Student: The target is a YlxR family protein from Micrococcales, with the sequence MRPASIRARMDGTGHLRTDRQPPSHAGRRTCVGCRRRDDRSALLRVVALADAGPAADLISVVPDPQERRPGRGAWLHPRADCFEQAVRRRALGRALRLRAALDLSAVQEHLAAQ

The starting antibody Fv is VH: QVQLQESGPGLVKPSETLSLTCTVSGFSALFNPIHWVRQAPGKGLEWLGVIIILGETYYNTPFTSRLTISVDTSKNQFSLKLSSVTAADTAVYYCARLYEGAFLHWGQGTLVTVSS VL: EIVLTQSPDFQSVTPKEKVTITCRASQSVGSRLHWYQQKPDQSPKLLIKHASTLESGIPSRFSGSGSGTDFTLTINSLEAEDAATYYCQQSYTLPYTFGQGTKLEIK

In silico complex, binder last:
Amino acid sequence: MRPASIRARMDGTGHLRTDRQPPSHAGRRTCVGCRRRDDRSALLRVVALADAGPAADLISVVPDPQERRPGRGAWLHPRADCFEQAVRRRALGRALRLRAALDLSAVQEHLAAQ
Amino acid sequence: QVQLQESGPGLVKPSETLSLTCTVSGFSALFNPIHWVRQAPGKGLEWLGVIIILGETYYNTPFTSRLTISVDTSKNQFSLKLSSVTAADTAVYYCARLYEGAFLHWGQGTLVTVSS
Amino acid sequence: EIVLTQSPDFQSVTPKEKVTITCRASQSVGSRLHWYQQKPDQSPKLLIKHASTLESGIPSRFSGSGSGTDFTLTINSLEAEDAATYYCQQSYTLPYTFGQGTKLEIK
């Protein structure tokens, strides 16, 4: 029996965890829009497009639903209300450690397609 | 699908104000930056400015005193006003939208001629 | 302001030949350099974004390379429909700027 609420404490010498249940606090993130924590599977990762210059004045932020893009990510419920809150609070720039203005068109288009 | 369309008067008298709209569909004007670019006949492309989320604007330096870019989110429309025009402002005017950092979406362009 | 200088300004080329257009930036733009095609009386059309990424729906005969200050657009077997003016554009810093254009014609 492997209840999802049990914290994984068997490190190194323990019995194997074999079914599909994940541990772990490592799978939770904070939505930058609503500021609530949730499982990574309920959130969309967004990243700034990689390029050579951190000094750019306008930076594109893109959806990363497969979590494969390099760089610092921010996490967002894939809903219009959380997106609007993140925009109004300027939370995406803070979470991504960016001083530039943001182009969020790709993120909005991703959300509209769901 | 994403569409942008410029509209406005094709002829403007010198010293008056050039006024254009960009009507958009397939995305919300509320949260999408729109750029304006122009092209004088037979010449290259010139970036004019952008309006970004929450209405902040950035204008190319030669236009900072004459250019106003705005948005009306209830109409899904962006506007460009360029005051005190001369013949040098005769151009095709485009609105354009970035997608993943490059100008993927463009309007068809509208020619504005500045002439008496 | 970042100046982009294209070379050549004009080129008359034979179908099926390889065409190379260069764009030199007056200072580094990293990989924030994009290429557009424009035919008469049409809006610019995005070909290559971020120096080397081919836009969806663009034929694979188009490719881009470079970083920093020196960039190249290559057409690896020119088709008649590729007769157009080509522009590079940087998105590293505002104001965004375009190269002066390269006009390709078919012999």

Tutor: All structures and changes in binding here are predicted, not measured.

Student: Numbering each chain sequentially, what does heavy-chain E56D do in the first trial?

Tutor: Predicted binding is essentially unchanged, so the starting design stays. This CDR-H2 glutamate only grazes target R90. Aspartate keeps the negative charge on a shorter side chain and makes no lasting contact, which suggests that the brush with the arginine contributes little.

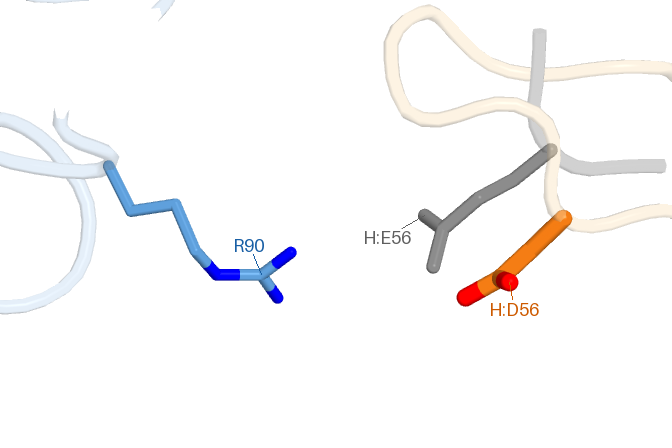
Heavy-chain E56D is shown with target R90, with the old side chain in gray, the new one in orange and the target in blue. The close-ups each come from a single predicted structure, whose polar contacts are dashed; the text goes by what most predictions agree on, which may be fewer bonds.

Student: What about heavy-chain G101L, in CDR-H3?

Tutor: Computed binding stays about level, and glycine remains. The glycine backbone hydrogen-bonds to target S60, whereas leucine rests against target L58 and S60 and makes its backbone bond to target D103. Other contacts shift too: heavy-chain Y99 gains target S105, for example, while heavy-chain L98 loses target D103. The gains and losses may cancel.

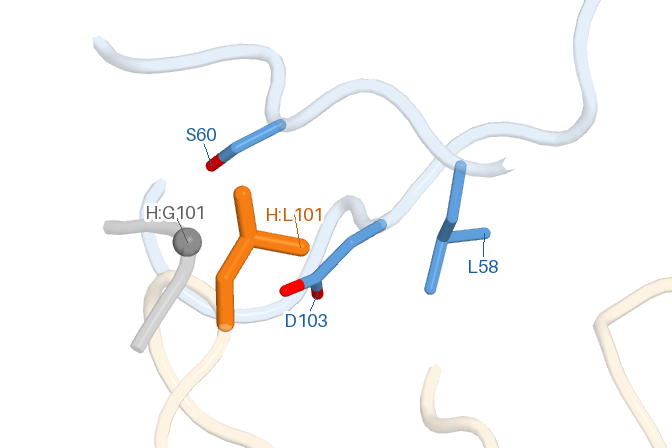
Heavy-chain G101L is shown with target L58, S60 and D103.

Student: How does heavy-chain I52D fare?

Tutor: The calculation has no real preference, so it is not kept. Isoleucine and aspartate at this CDR-H2 position both lie against target A101. Heavy-chain F31 gains a backbone hydrogen bond with target L104, and heavy-chain L98 loses contact with target D103. Since a charged residue does as well, the hydrophobic isoleucine seems to offer little net benefit.

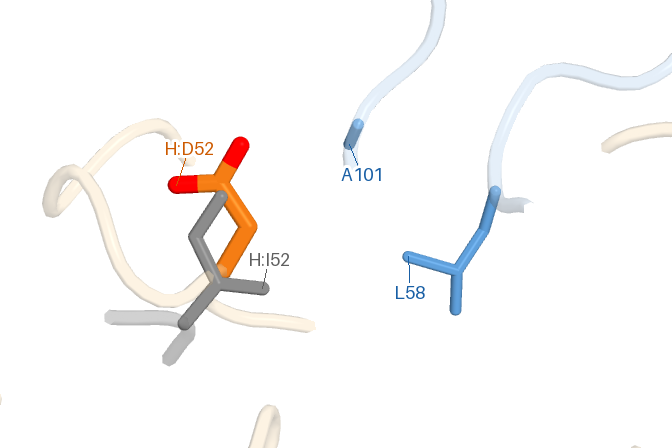
Heavy-chain I52D appears beside target L58 and A101.

Student: And heavy-chain L54Y, in the same loop?

Tutor: Predicted binding is improved, making this the best design so far. Leucine only skims target V87 and R88. Tyrosine settles against target V87 and R90 and hydrogen-bonds to the V87 backbone. Its longer reach, broad ring and polar tip probably suit this helix end, outweighing a hydrogen bond lost between light-chain R32 and the backbone of target L58.

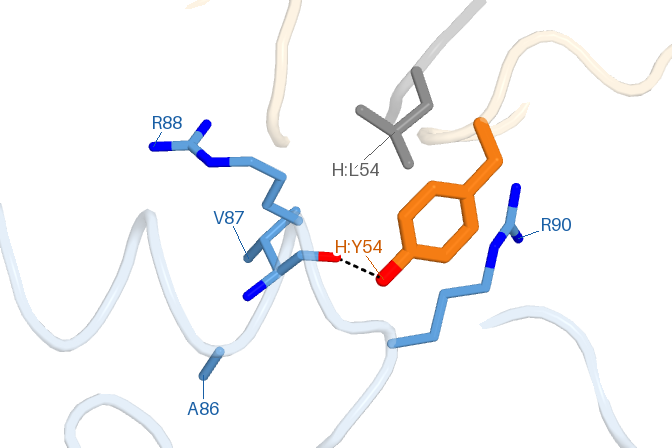
Heavy-chain L54Y is drawn with target A86, V87, R88 and R90.

Student: With that tyrosine in place, what does heavy-chain F31D do?

Tutor: It is predicted to destabilize the complex greatly, and is dropped. This CDR-H1 phenylalanine nestles among target F83, E84, V87 and Q108, all helical residues. The variant cannot be placed reliably on the target, so its contacts are unknown. A likely explanation is that aspartate removes a large nonpolar surface while bringing a negative charge near target E84.

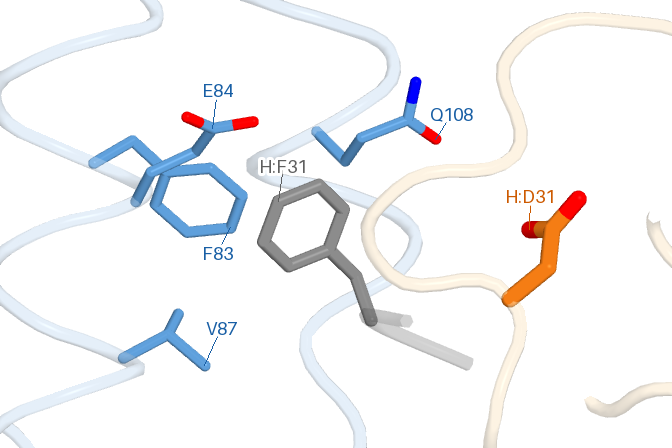
Heavy-chain F31D is overlaid on the earlier design's pose, with target F83, E84, V87 and Q108.

Student: What happens with light-chain S91A?

Tutor: Predicted binding hardly moves, and serine stays. It sits in CDR-L3 at the fringe of target A56, and alanine has no stable contact. The hydrogen bonds from light-chain T93 and L94 to target D57 also disappear, apparently at little cost.

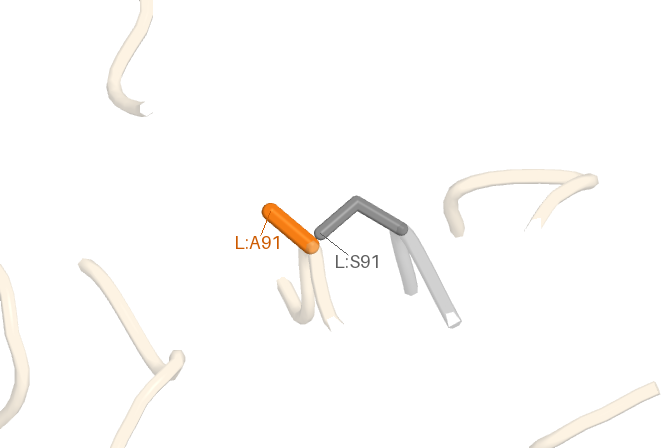
Light-chain S91A is shown with no target residue near enough to draw.

Student: What about light-chain T93V?

Tutor: This replacement is neutral in the calculation and is not carried forward. Valine resembles threonine in shape but lacks the hydroxyl, and the hydrogen bond to target D57 goes with nothing in its place. That bond may be worth little because water can satisfy the same groups.

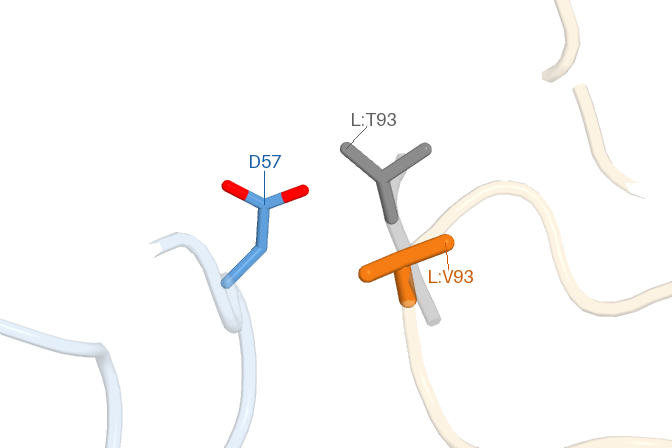
Light-chain T93V appears with target D57.

Student: And its neighbor, light-chain Y92D?

Tutor: Computed binding is about the same, so tyrosine is retained. In the best design so far it just brushes target A56 and D57, and aspartate is similarly loose against target G53 and A56. Light-chain T93 again loses its bond to target D57. There seems to be little packing here to lose.

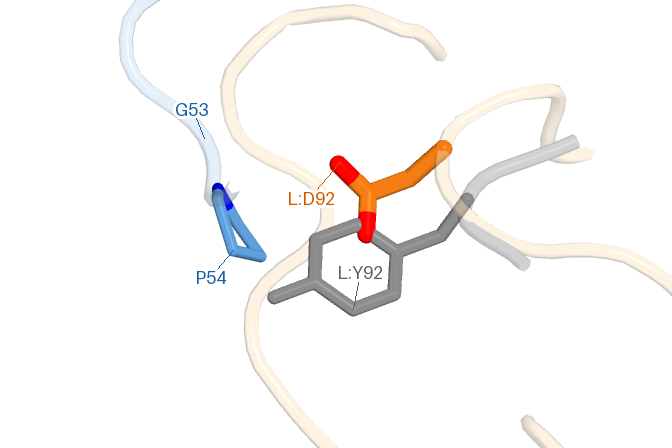
Light-chain Y92D is shown near target G53 and P54.

Student: What does the trial of heavy-chain Y54I give?

Tutor: Computed binding goes down, and tyrosine stays. Isoleucine holds no steady contact, giving up the packing with target V87 and R90 and the bond to the V87 backbone. A new contact between heavy-chain Y58 and target A101 does not compensate. With both leucine and isoleucine behind tyrosine, hydrophobicity alone appears insufficient, though the roles of ring and hydroxyl remain unseparated.

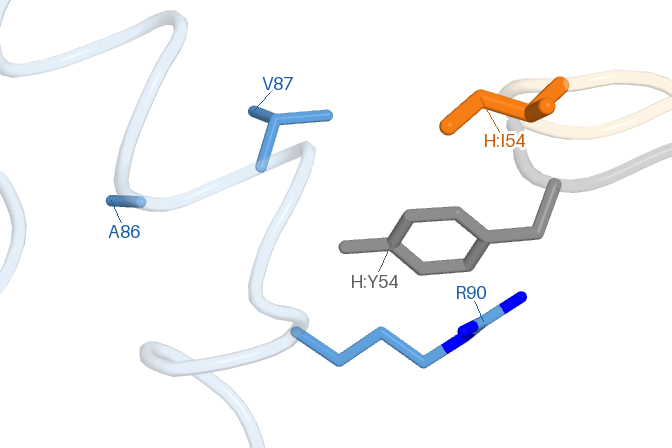
Heavy-chain Y54I is drawn with target A86, V87 and R90.

Student: How does light-chain Y92F compare?

Tutor: It leaves predicted binding effectively unchanged and is set aside. Phenylalanine trades tyrosine's faint contacts with target A56 and D57 for faint ones with D51 and A56, while light-chain T93 and L94 lose their bonds to target D57. Taken with the aspartate result, this suggests that neither hydroxyl nor ring matters much in this design.

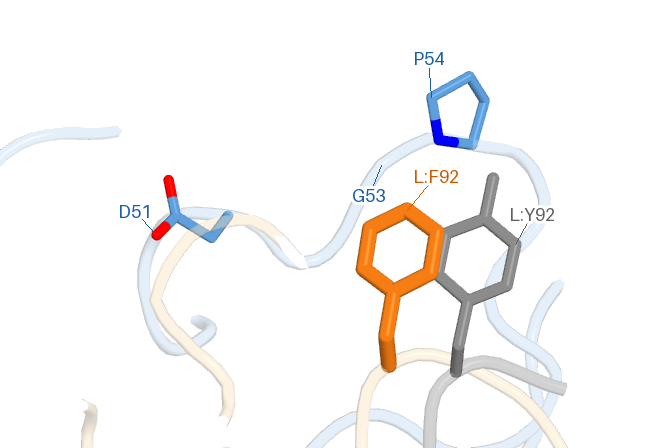
Light-chain Y92F appears alongside target D51, G53 and P54.

Student: What about heavy-chain G101A?

Tutor: The calculation favors it, and it joins heavy-chain Y54 in the best design so far. Alanine keeps the backbone hydrogen bond to target S60. Light-chain R32 gains a bond to the backbone of target A50, while light-chain T93 and L94 lose theirs to target D57. These contacts do not clearly explain the gain. Perhaps a methyl group steadies the loop, whereas the bulkier leucine rearranges it.

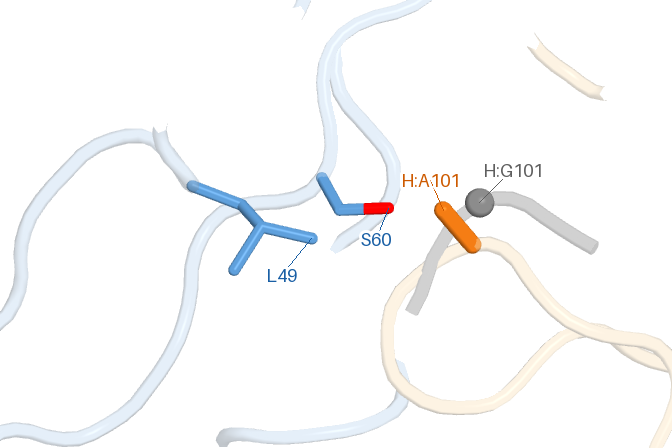
Heavy-chain G101A is shown with target L49 and S60.

Student: On that design, what does heavy-chain I52G do?

Tutor: Computed binding goes up sharply, giving a new best design so far. Isoleucine lies against target L58 and A101, and glycine has no lasting contact, so the benefit is probably indirect. Heavy-chain F31 gains a backbone-to-backbone hydrogen bond with target L104, heavy-chain E56 meets target A101, and heavy-chain Y99 meets target S105. Meanwhile heavy-chain R97 lets go of target S105, and heavy-chain E100 of target V62.

Removing the side chain may give the loops room or flexibility to settle. Aspartate here produces the same bond to target L104 without a gain, albeit in the starting design, so that bond alone is an unlikely explanation.

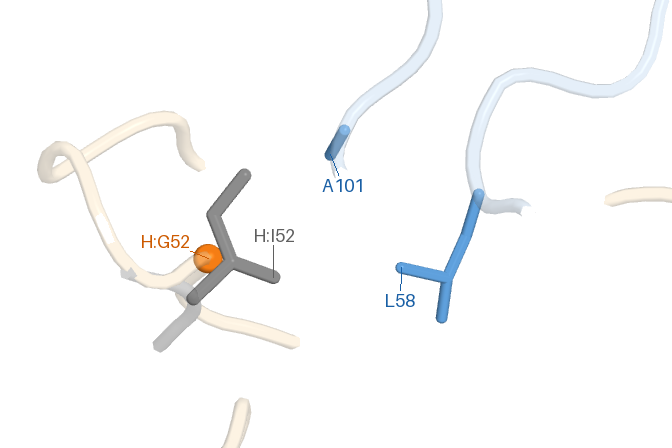
Heavy-chain I52G is drawn beside target L58 and A101.

Student: How does light-chain R32N fare?

Tutor: Predicted binding is reduced, so arginine is kept. From CDR-L1 it hydrogen-bonds to the backbones of target L49 and A50 and lies along D51 and A52. Asparagine reaches only target D51, touching it and bonding to its backbone. Arginine's length and multiple donors probably fit this loop better, and its positive charge may help near the aspartate.

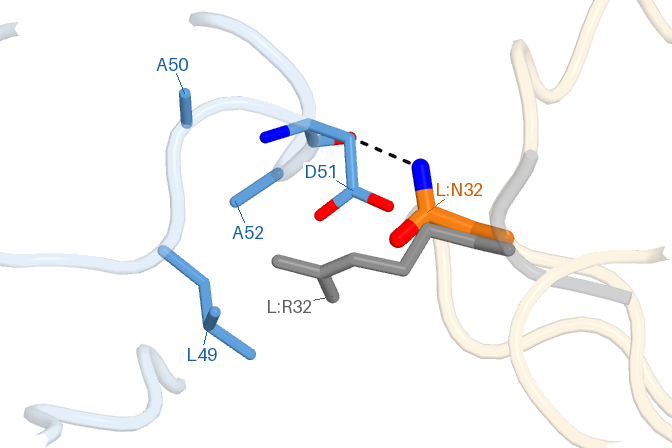
Light-chain R32N appears with target L49, A50, D51 and A52.

Student: What happens with heavy-chain P33A?

Tutor: There is no appreciable change in computed binding, and proline stays. This CDR-H1 proline rests on target D103, while alanine only grazes target L102 and D103. Heavy-chain R97 gains contacts with target S105 and Q108, and heavy-chain L98 with target D103. However, heavy-chain F31 loses target L104 and Q108, and heavy-chain N32 loses target S105. It looks like an even trade between the loops.

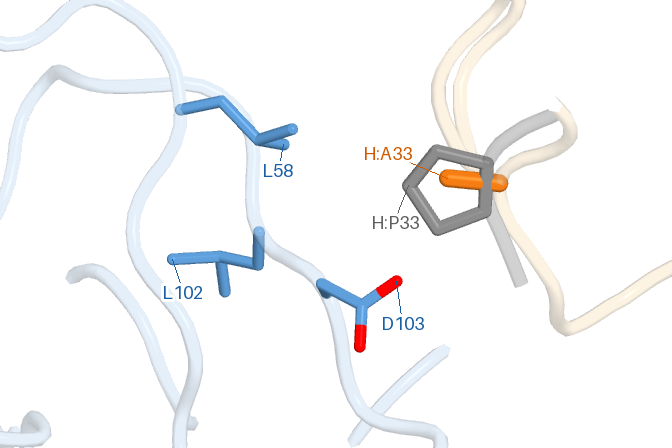
Heavy-chain P33A is shown with target L58, L102 and D103.

Student: And heavy-chain P33N?

Tutor: It is neither favored nor disfavored, so proline again remains. Asparagine hydrogen-bonds to target D103 and the backbone of target L102, with the same shifts elsewhere as alanine. The added bonds may only repay the cost of taking polar groups out of water.

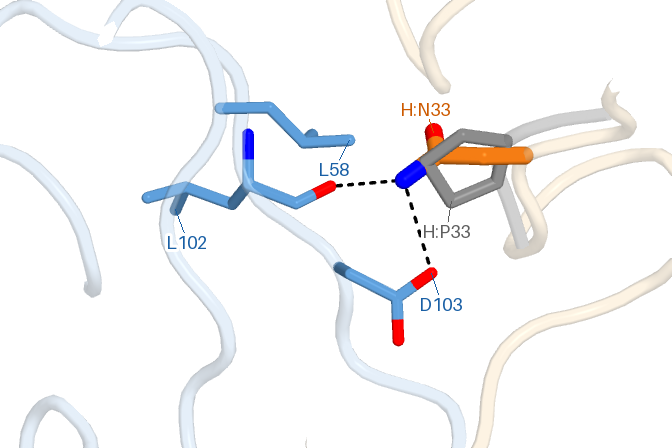
Heavy-chain P33N is drawn with target L58, L102 and D103.

Student: What does heavy-chain Y58F do?

Tutor: Predicted binding holds about steady, and the replacement is not adopted. Either ring at this CDR-H2 position sits against target D57, and phenylalanine also reaches target A101. The hydroxyl appears dispensable.

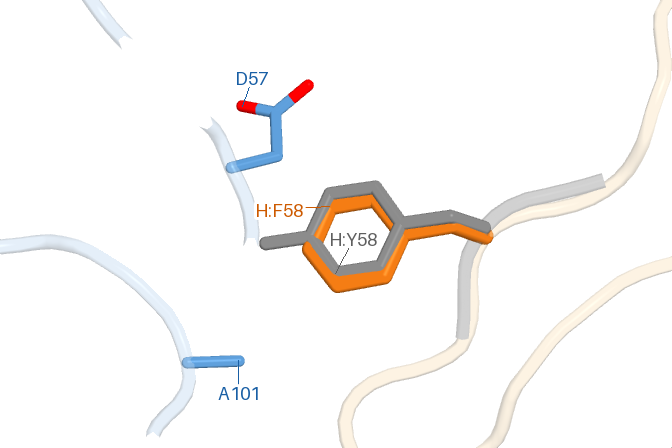
Heavy-chain Y58F appears beside target D57 and A101.

Student: Which design is best overall?

Tutor: The one carrying heavy-chain I52G/L54Y/G101A. Its predicted binding is greatly improved over the start, and its interface is modelled with confidence. Its sequence is VH: QVQLQESGPGLVKPSETLSLTCTVSGFSALFNPIHWVRQAPGKGLEWLGVIGIYGETYYNTPFTSRLTISVDTSKNQFSLKLSSVTAADTAVYYCARLYEAAFLHWGQGTLVTVSS VL: EIVLTQSPDFQSVTPKEKVTITCRASQSVGSRLHWYQQKPDQSPKLLIKHASTLESGIPSRFSGSGSGTDFTLTINSLEAEDAATYYCQQSYTLPYTFGQGTKLEIK

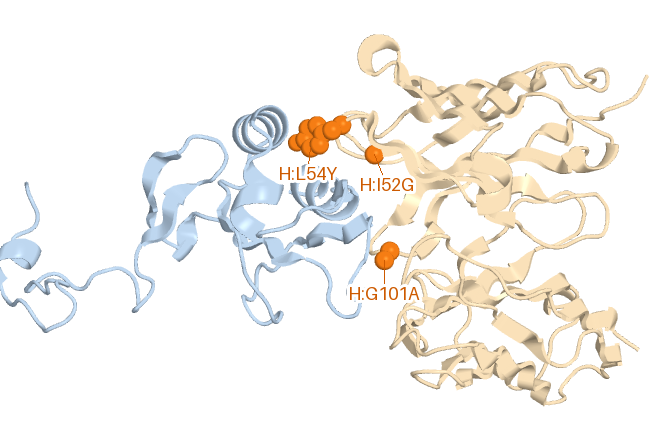
The whole final complex is shown with the target in pale blue, the binder in pale orange and the side chains that differ from the start as orange spheres.

Student: So what does this target want from a binder?

Tutor: The predictions favor aromatic residues against its helices: heavy-chain F31 among target F83, E84, V87 and Q108, and heavy-chain Y54 at target V87 and R90. They also favor a long hydrogen-bond donor, light-chain R32, along the target loop from L49 to A52. Small residues do best at two heavy-chain positions, glycine at 52 and alanine at 101.

In the final model, heavy-chain R97 forms a salt bridge with target E109, heavy-chain L98 bonds through its backbone to target S105, and heavy-chain Y99 covers target S105, A106 and E109, though no trial replaces them. Light-chain Y92 lies along target D51 to P54 there, so its earlier tolerance may no longer hold.

The calculation disfavors aspartate at heavy-chain 31, leucine or isoleucine at heavy-chain 54, and shortening light-chain R32 to asparagine. It gives little reward for hydrogen bonds to target D57 or extra ones from heavy-chain 33. Overall, the predictions favor keeping the two aromatic anchors and the light-chain arginine, with small residues where the loops seem to need room.